Q: The target is an HPr family phosphocarrier protein from Bacillota: MADTVQKKIAFENADAAVEFVNRVQQFPFDVDLKARNMRIDAKSLLGVLSICEEKNIEVEAFGTSDEFVELLAEYTA

The starting antibody Fv, numbered sequentially along each chain, is: VH: EVQLVESGGGLVQPGGSLRLSCAASGFTFSDLWMNWVRQAPGKGLEWVGQIKNKADGYTTHYAESVKGRFTISRDDSKNSLYLQMNSLKTEDTAVYYCARGRGVFANTIDYWGQGTTVTVSS VL: DIVMTQTPLSLSVTPGQPASISCKSSQSLEVILGLAALNWVLQKPGQSPQRLIYEVSMRVSGVPDRFSGSGSGTDFTLKISRVEAEDVGVYYCMQSKSLSTFGQGTKLEIK

Structure prediction before any mutation:
Amino acid sequence: MADTVQKKIAFENADAAVEFVNRVQQFPFDVDLKARNMRIDAKSLLGVLSICEEKNIEVEAFGTSDEFVELLAEYTA
Amino acid sequence: EVQLVESGGGLVQPGGSLRLSCAASGFTFSDLWMNWVRQAPGKGLEWVGQIKNKADGYTTHYAESVKGRFTISRDDSKNSLYLQMNSLKTEDTAVYYCARGRGVFANTIDYWGQGTTVTVSS
Amino acid sequence: DIVMTQTPLSLSVTPGQPASISCKSSQSLEVILGLAALNWVLQKPGQSPQRLIYEVSMRVSGVPDRFSGSGSGTDFTLKISRVEAEDVGVYYCMQSKSLSTFGQGTKLEIK
Repeated sequence: MADTVQKKIAFENADAAVEFVNRVQQFPFDVDLKARNMRIDAKSLLGVLSICEEKNIEVEAFGTSDEFVELLAEYTA
Repeated sequence: EVQLVESGGGLVQPGGSLRLSCAASGFTFSDLWMNWVRQAPGKGLEWVGQIKNKADGYTTHYAESVKGRFTISRDDSKNSLYLQMNSLKTEDTAVYYCARGRGVFANTIDYWGQGTTVTVSS
Repeated sequence: DIVMTQTPLSLSVTPGQPASISCKSSQSLEVILGLAALNWVLQKPGQSPQRLIYEVSMRVSGVPDRFSGSGSGTDFTLKISRVEAEDVGVYYCMQSKSLSTFGQGTKLEIK
């Protein structure tokens, strides 16, 4: 899995989670969030809102770009 | 890149059996729910069934039209999904698609294979 | 089972003109906060199905912005603001709230 990116993130509040989803949905590769033994689609507002208060959220992305790395840095825990 | 490749389709007589396979790559297969969807010639899409991941107990669900005749299974060590079809009927004639589910609402189908054709005919 | 009903079942459109497809569900597709589990799928001639829109209005990456989804509860709409030749195919709505169920499909043709 040559282009897998992993990083820990956190959301300050639900509005931050909504902003994250809206920005991440534009990338062509799969992006997952892992929390509470669940794997959810980071592009899903339904999924992300269900776990946005968790302290231990891990991003797993199956691709990358400079824009994506900058986005993750804004949410790094 | 996500890839789903179905195989095992063919011609079979009514009452016969056939086993379809789907090879998955480009994602963590063991974390996702998987689906079978079929399309009869000239007709629309029909969901056939799903199998959940290990964390959700590999639970299966089926459309009423195939319950008791079809069995979905998976082998996570081989990144493979299977459909065992028994007691086949002419109305089971279709292209069969392997399809993956995603996220916490993992019954959402987001990727489809090329399909494999099953023909049930005398 | 949640039944999905599409109208029209066939649409013939002059290039550059808009198109609209309606989808109704037998039960509410709302999951949380007014958000619903309604998807739109396109099958181009000779191809496998591909998802265009999920969660009512979210475009899959690479889908042109001339495609838009709207609706809530049991009533949903897919609109194409200006139909192009590459848009021909069969459009399905698909609910993913409880298992998966497809509408009958709407065949879009260019006249």

A: All structures and effects on binding here come from computational predictions, not measurements.

Q: What does VH G103→L + VL V31→L do?

A: Predicted binding is about the same, so the start remains the baseline. VH L103 reaches target S44, where glycine only grazed target D41, and VL L31 lies against target L46 as valine did. The added bulk brings no evident benefit.

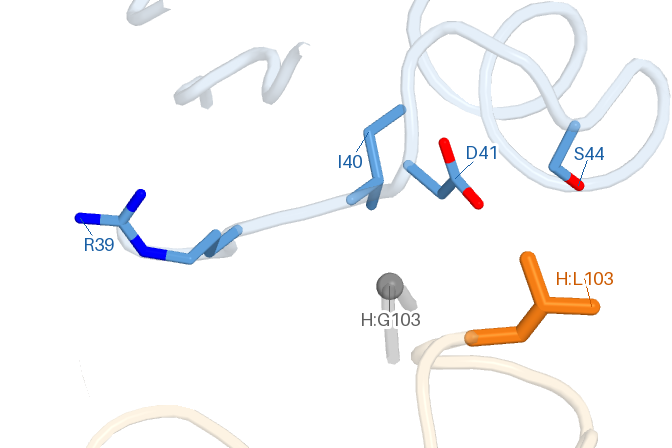
VH G103→L near target R39, I40, D41 and S44, with the old side chain gray, the new one orange and target residues blue. Dashes in these pictures mark polar contacts in a single prediction; only those that persist from model to model count as bonds in the text.

Q: And VL Y54→A?

A: The mutant is expected to bind about as well, and is set aside. The framework tyrosine rests on target K43 and hydrogen-bonds to its backbone, while alanine makes no lasting contact. The contacts don't explain why that loss is tolerated.

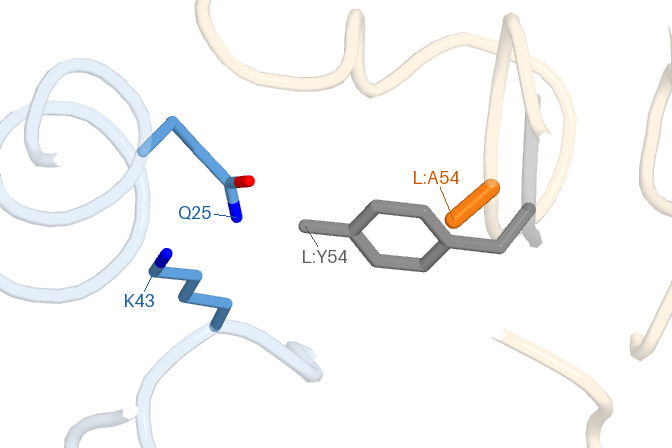
VL Y54→A beside target Q25 and K43.

Q: What about VH F105→I + VL I32→L?

A: It is predicted to bind more tightly and becomes the baseline. VH I105 covers target L46 and G47 as phenylalanine did. VL 32 goes from pressing on target L46 to brushing L46 and L49, and VH V104 leaves target I40. The new shapes may suit this hydrophobic patch better, but neither swap can be credited alone.

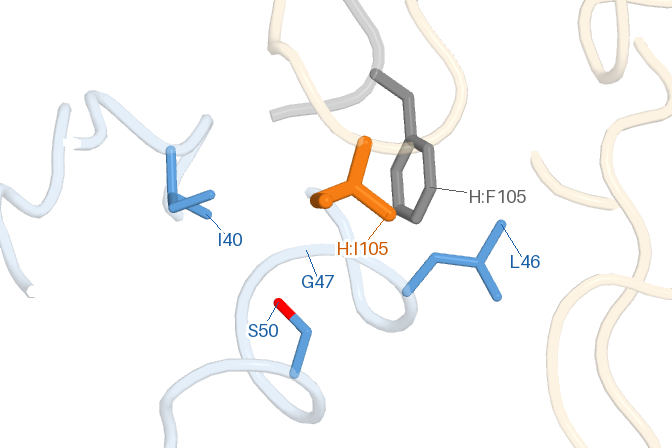
VH F105→I with target I40, L46, G47 and S50.

Q: How does VH R102→K + VH I105→L fare?

A: Modelled binding is weaker, so the baseline stands. In CDR-H3, arginine forms salt bridges with target D32 and D41 and a hydrogen bond to the target V31 backbone. Of these, lysine keeps only the D32 bridge, perhaps because its amine cannot span the site as arginine's broad tip does. VH L105 also loses target L46 and G47, so either swap could be responsible.

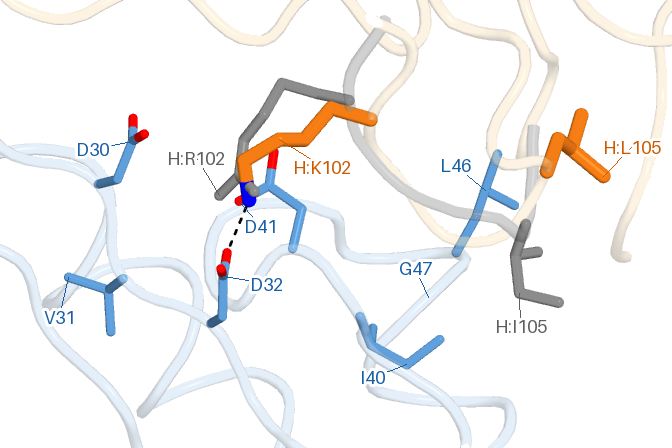
VH R102→K + VH I105→L with target D30, V31, D32, D41, L46 and G47.

Q: What happens with VH V104→L + VL S61→H?

A: Predicted affinity hardly moves, and neither swap is kept. VH 104 loses its contact with target M38. VL H61 retains serine's hydrogen bond to the target Q26 backbone and also leans on Q26, F27 and P28. Gain and loss may cancel, or both may matter little.

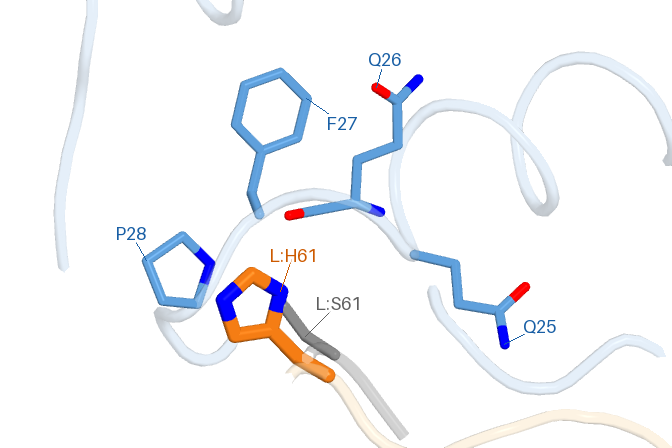
VL S61→H beside target Q25, Q26, F27 and P28.

Q: And VL L35→M + VL E55→S?

A: This mutant is predicted to bind far more weakly and is dropped. In the baseline, VL L35 sits against target L45 and L46, while VL E55 hydrogen-bonds to their backbone and to target S44. The mutant cannot be placed reliably, so its contacts are unknown. Serine may be too short for glutamate's bonds, though methionine could also contribute.

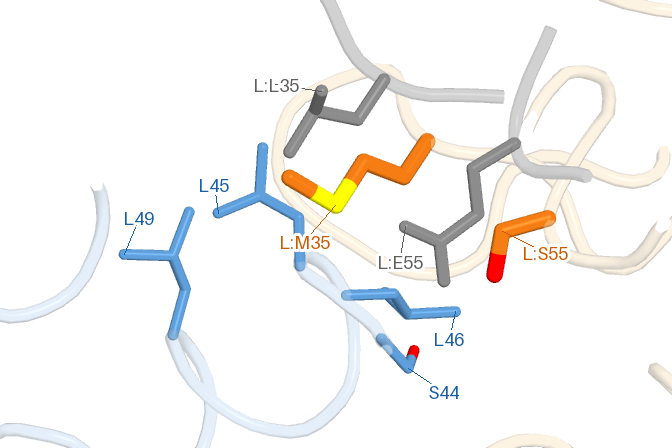
VL L35→M + VL E55→S with target S44, L45, L46 and L49.

Q: What does VL L35→W + VL M58→L give?

A: Weaker predicted binding, leaving the baseline unchanged. Tryptophan still meets target L45 and L46. VL L58 settles on target Q25, where methionine skimmed V21, N22, Q25 and K43, and VL R59 loses its backbone hydrogen bond to target Q25. That loss or tryptophan's bulk might account for the decline.

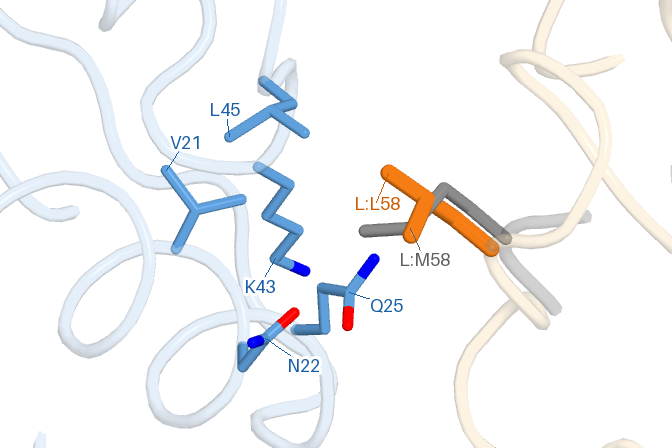
VL M58→L among target V21, N22, Q25, K43 and L45.

Q: How about VL A36→G + VL Y54→N?

A: It is expected to bind more weakly and is not kept. VL 36 only grazes target L46 either way. Asparagine gives up tyrosine's hold on target K43, and the bond from VL R59 to target Q25 disappears. Since alanine was tolerated at VL 54 in the starting design, the cause may be asparagine itself or a loop loosened by glycine.

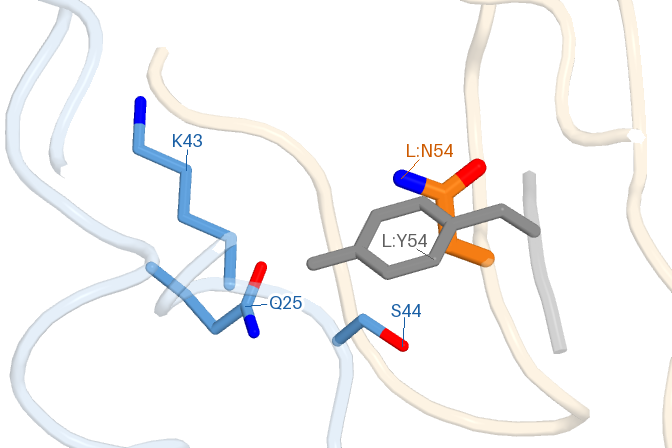
VL Y54→N near target Q25, K43 and S44.

Q: And VL M58→R?

A: The mutant is predicted to bind more tightly and takes over as the baseline. Methionine made only glancing contacts, whereas arginine hydrogen-bonds to target N22 and Q25 and lies along Q25. A long hydrogen-bond donor in CDR-L2 probably suits the amide side chains on this target helix. Elsewhere, VH T28 gains contact with target R39, and VH I105 leaves target L46.

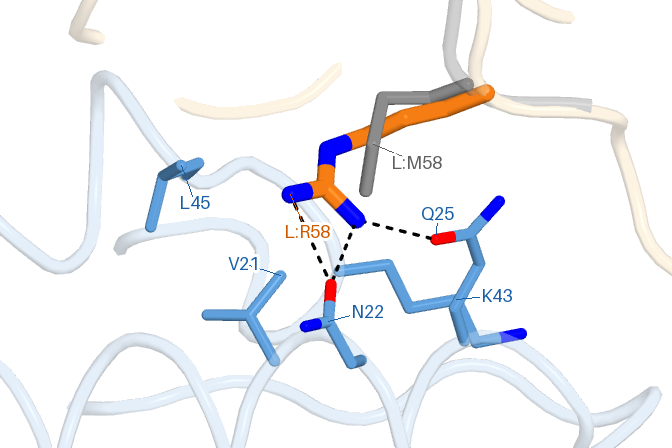
VL M58→R among target V21, N22, Q25, K43 and L45.

Q: What comes of VH T28→E?

A: Computed binding is essentially unchanged, so threonine stays. Both residues rest against target R39. Glutamate offers an opposite charge but forms no salt bridge, which may be why it adds nothing.

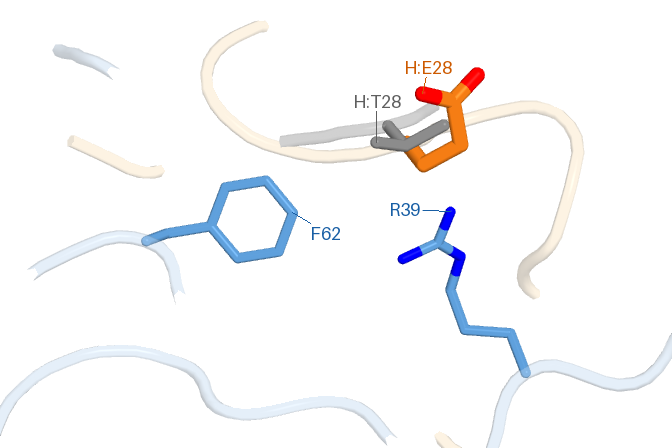
VH T28→E beside target R39 and F62.

Q: What about VH A106→T + VL L32→W?

A: Tighter binding is predicted, and both swaps enter the baseline. VH 106 brushes target L46 before and after. VL 32, in CDR-L1, shifts from target L46 and L49 to L49 and S50. The broad ring may cover this helix better, although its effect is not separated from threonine's.

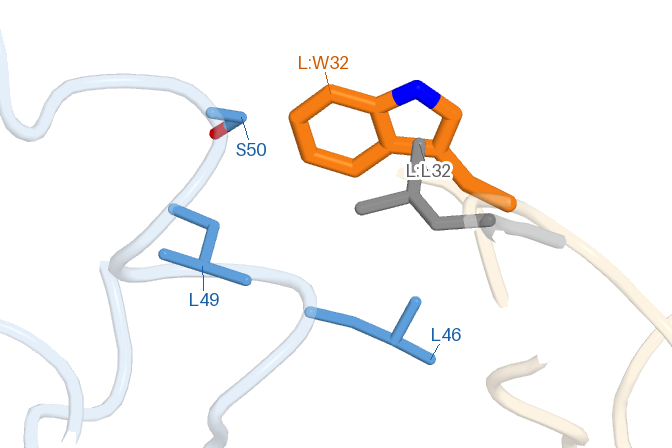
VL L32→W with target L46, L49 and S50.

Q: How does VL L33→D + VL R59→L do?

A: It is modelled to bind more weakly, so both swaps are discarded. Aspartate loses leucine's light touch on target L49. VL 59 keeps its bond to target Q25, which needs only its backbone. A charge near the hydrophobic patch may be costly, but removing the arginine could matter too.

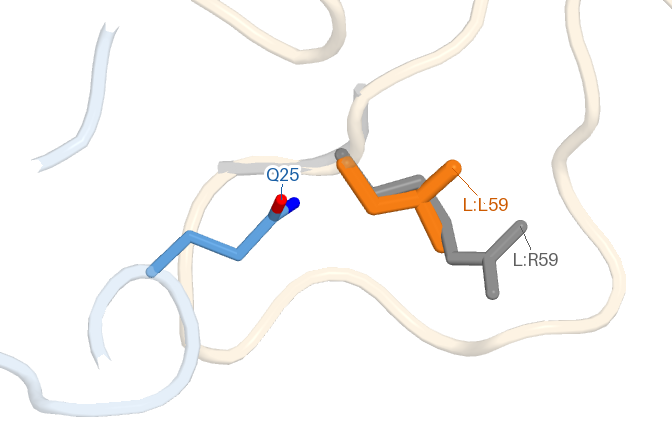
VL R59→L beside target Q25.

Q: And VH R102→F + VL L35→F?

A: Predicted binding is much weaker, and the baseline holds. VH F102 lies against target R39, I40 and D41 but cannot make arginine's salt bridges to D32 and D41. VL F35 keeps leucine's contacts with target L45 and L46, so the lost charge pairing seems the likelier cause.

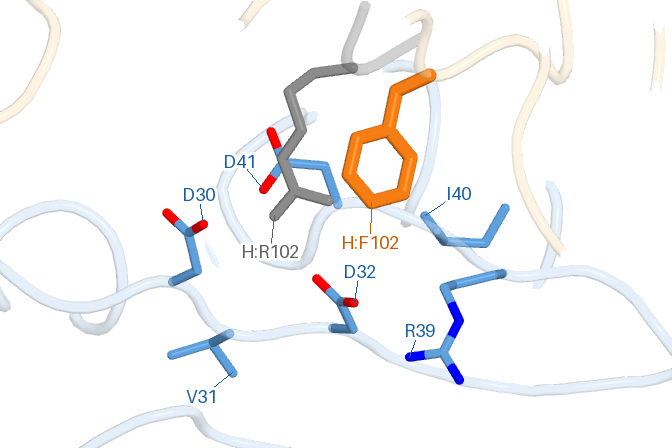
VH R102→F with target D30, D32, R39, I40 and D41.

Q: What does VH R102→F + VH T106→S do?

A: This too is predicted to bind far more weakly and is dropped. Phenylalanine again trades the salt bridges for contact with target R39, I40 and D41, and VH R100 loses its bridge to target D30. Serine grazes target L46 as threonine did. The shared swap points to VH R102 as important, though it is never changed alone.

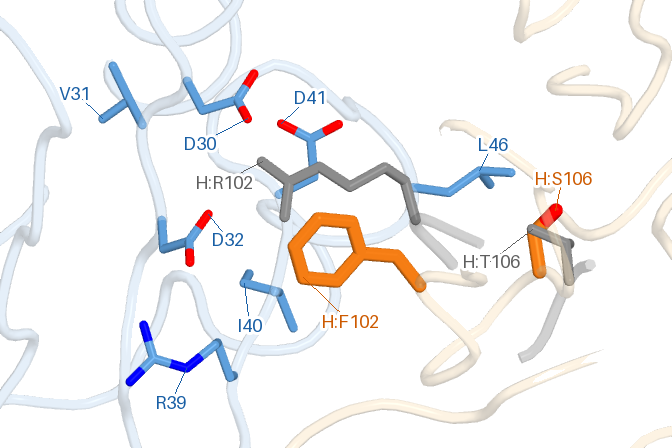
VH R102→F + VH T106→S with target D30, D32, R39, I40, D41 and L46.

Q: How about VH D31→E + VL W32→F?

A: Expected affinity is similar, so the baseline stays. Either acid at VH 31 forms a salt bridge with target R39. VL F32 covers target L46 and L49 in place of L49 and S50, suggesting that either aromatic ring can serve.

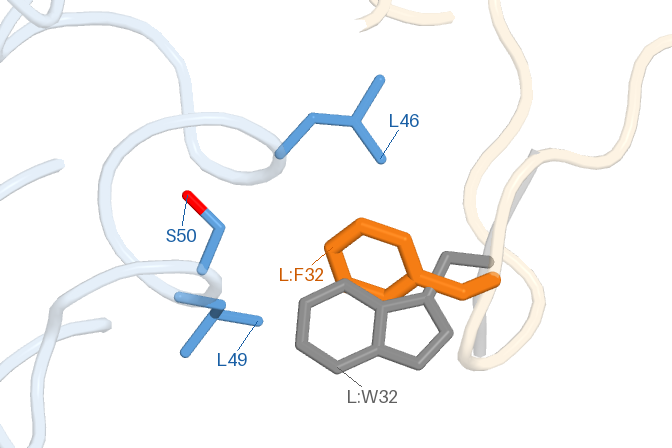
VL W32→F with target L46, L49 and S50.

Q: Which design ranks highest overall?

A: The one carrying VH F105→I + VH A106→T + VL I32→W + VL M58→R. It is predicted to bind far more tightly than the start, with a confidently modelled interface. Its sequence is: VH: EVQLVESGGGLVQPGGSLRLSCAASGFTFSDLWMNWVRQAPGKGLEWVGQIKNKADGYTTHYAESVKGRFTISRDDSKNSLYLQMNSLKTEDTAVYYCARGRGVITNTIDYWGQGTTVTVSS VL: DIVMTQTPLSLSVTPGQPASISCKSSQSLEVWLGLAALNWVLQKPGQSPQRLIYEVSRRVSGVPDRFSGSGSGTDFTLKISRVEAEDVGVYYCMQSKSLSTFGQGTKLEIK

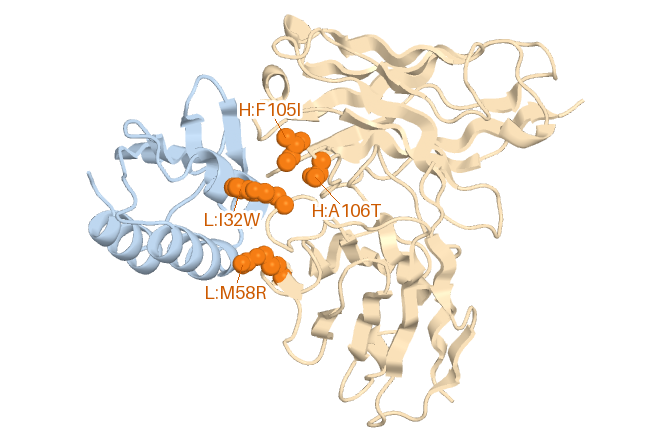
The whole final complex, with the target pale blue, the binder pale orange and side chains that differ from the start as orange spheres.

Q: What does this target want from a binder?

A: The predictions favor arginine at VL 58, hydrogen-bonding to target N22 and Q25, the only gain traced to a single swap. Paired swaps suggest keeping arginine at VH 102 for target D32 and D41, and glutamate at VL 55 for target S44 and the backbone of L45 and L46. Around the target's hydrophobic L45, L46 and L49, they favor leucine at VL 35 and an aromatic ring at VL 32, with less direct support for VH I105 and T106.

The swaps to avoid, each seen only alongside another, are lysine or phenylalanine at VH 102, serine at VL 55, methionine or aromatics at VL 35, and aspartate at VL 33. Extra contact, as at VH 103 or VL 61, need not improve predicted binding. Matching each patch's charge, hydrogen bonding and shape appears to count for more.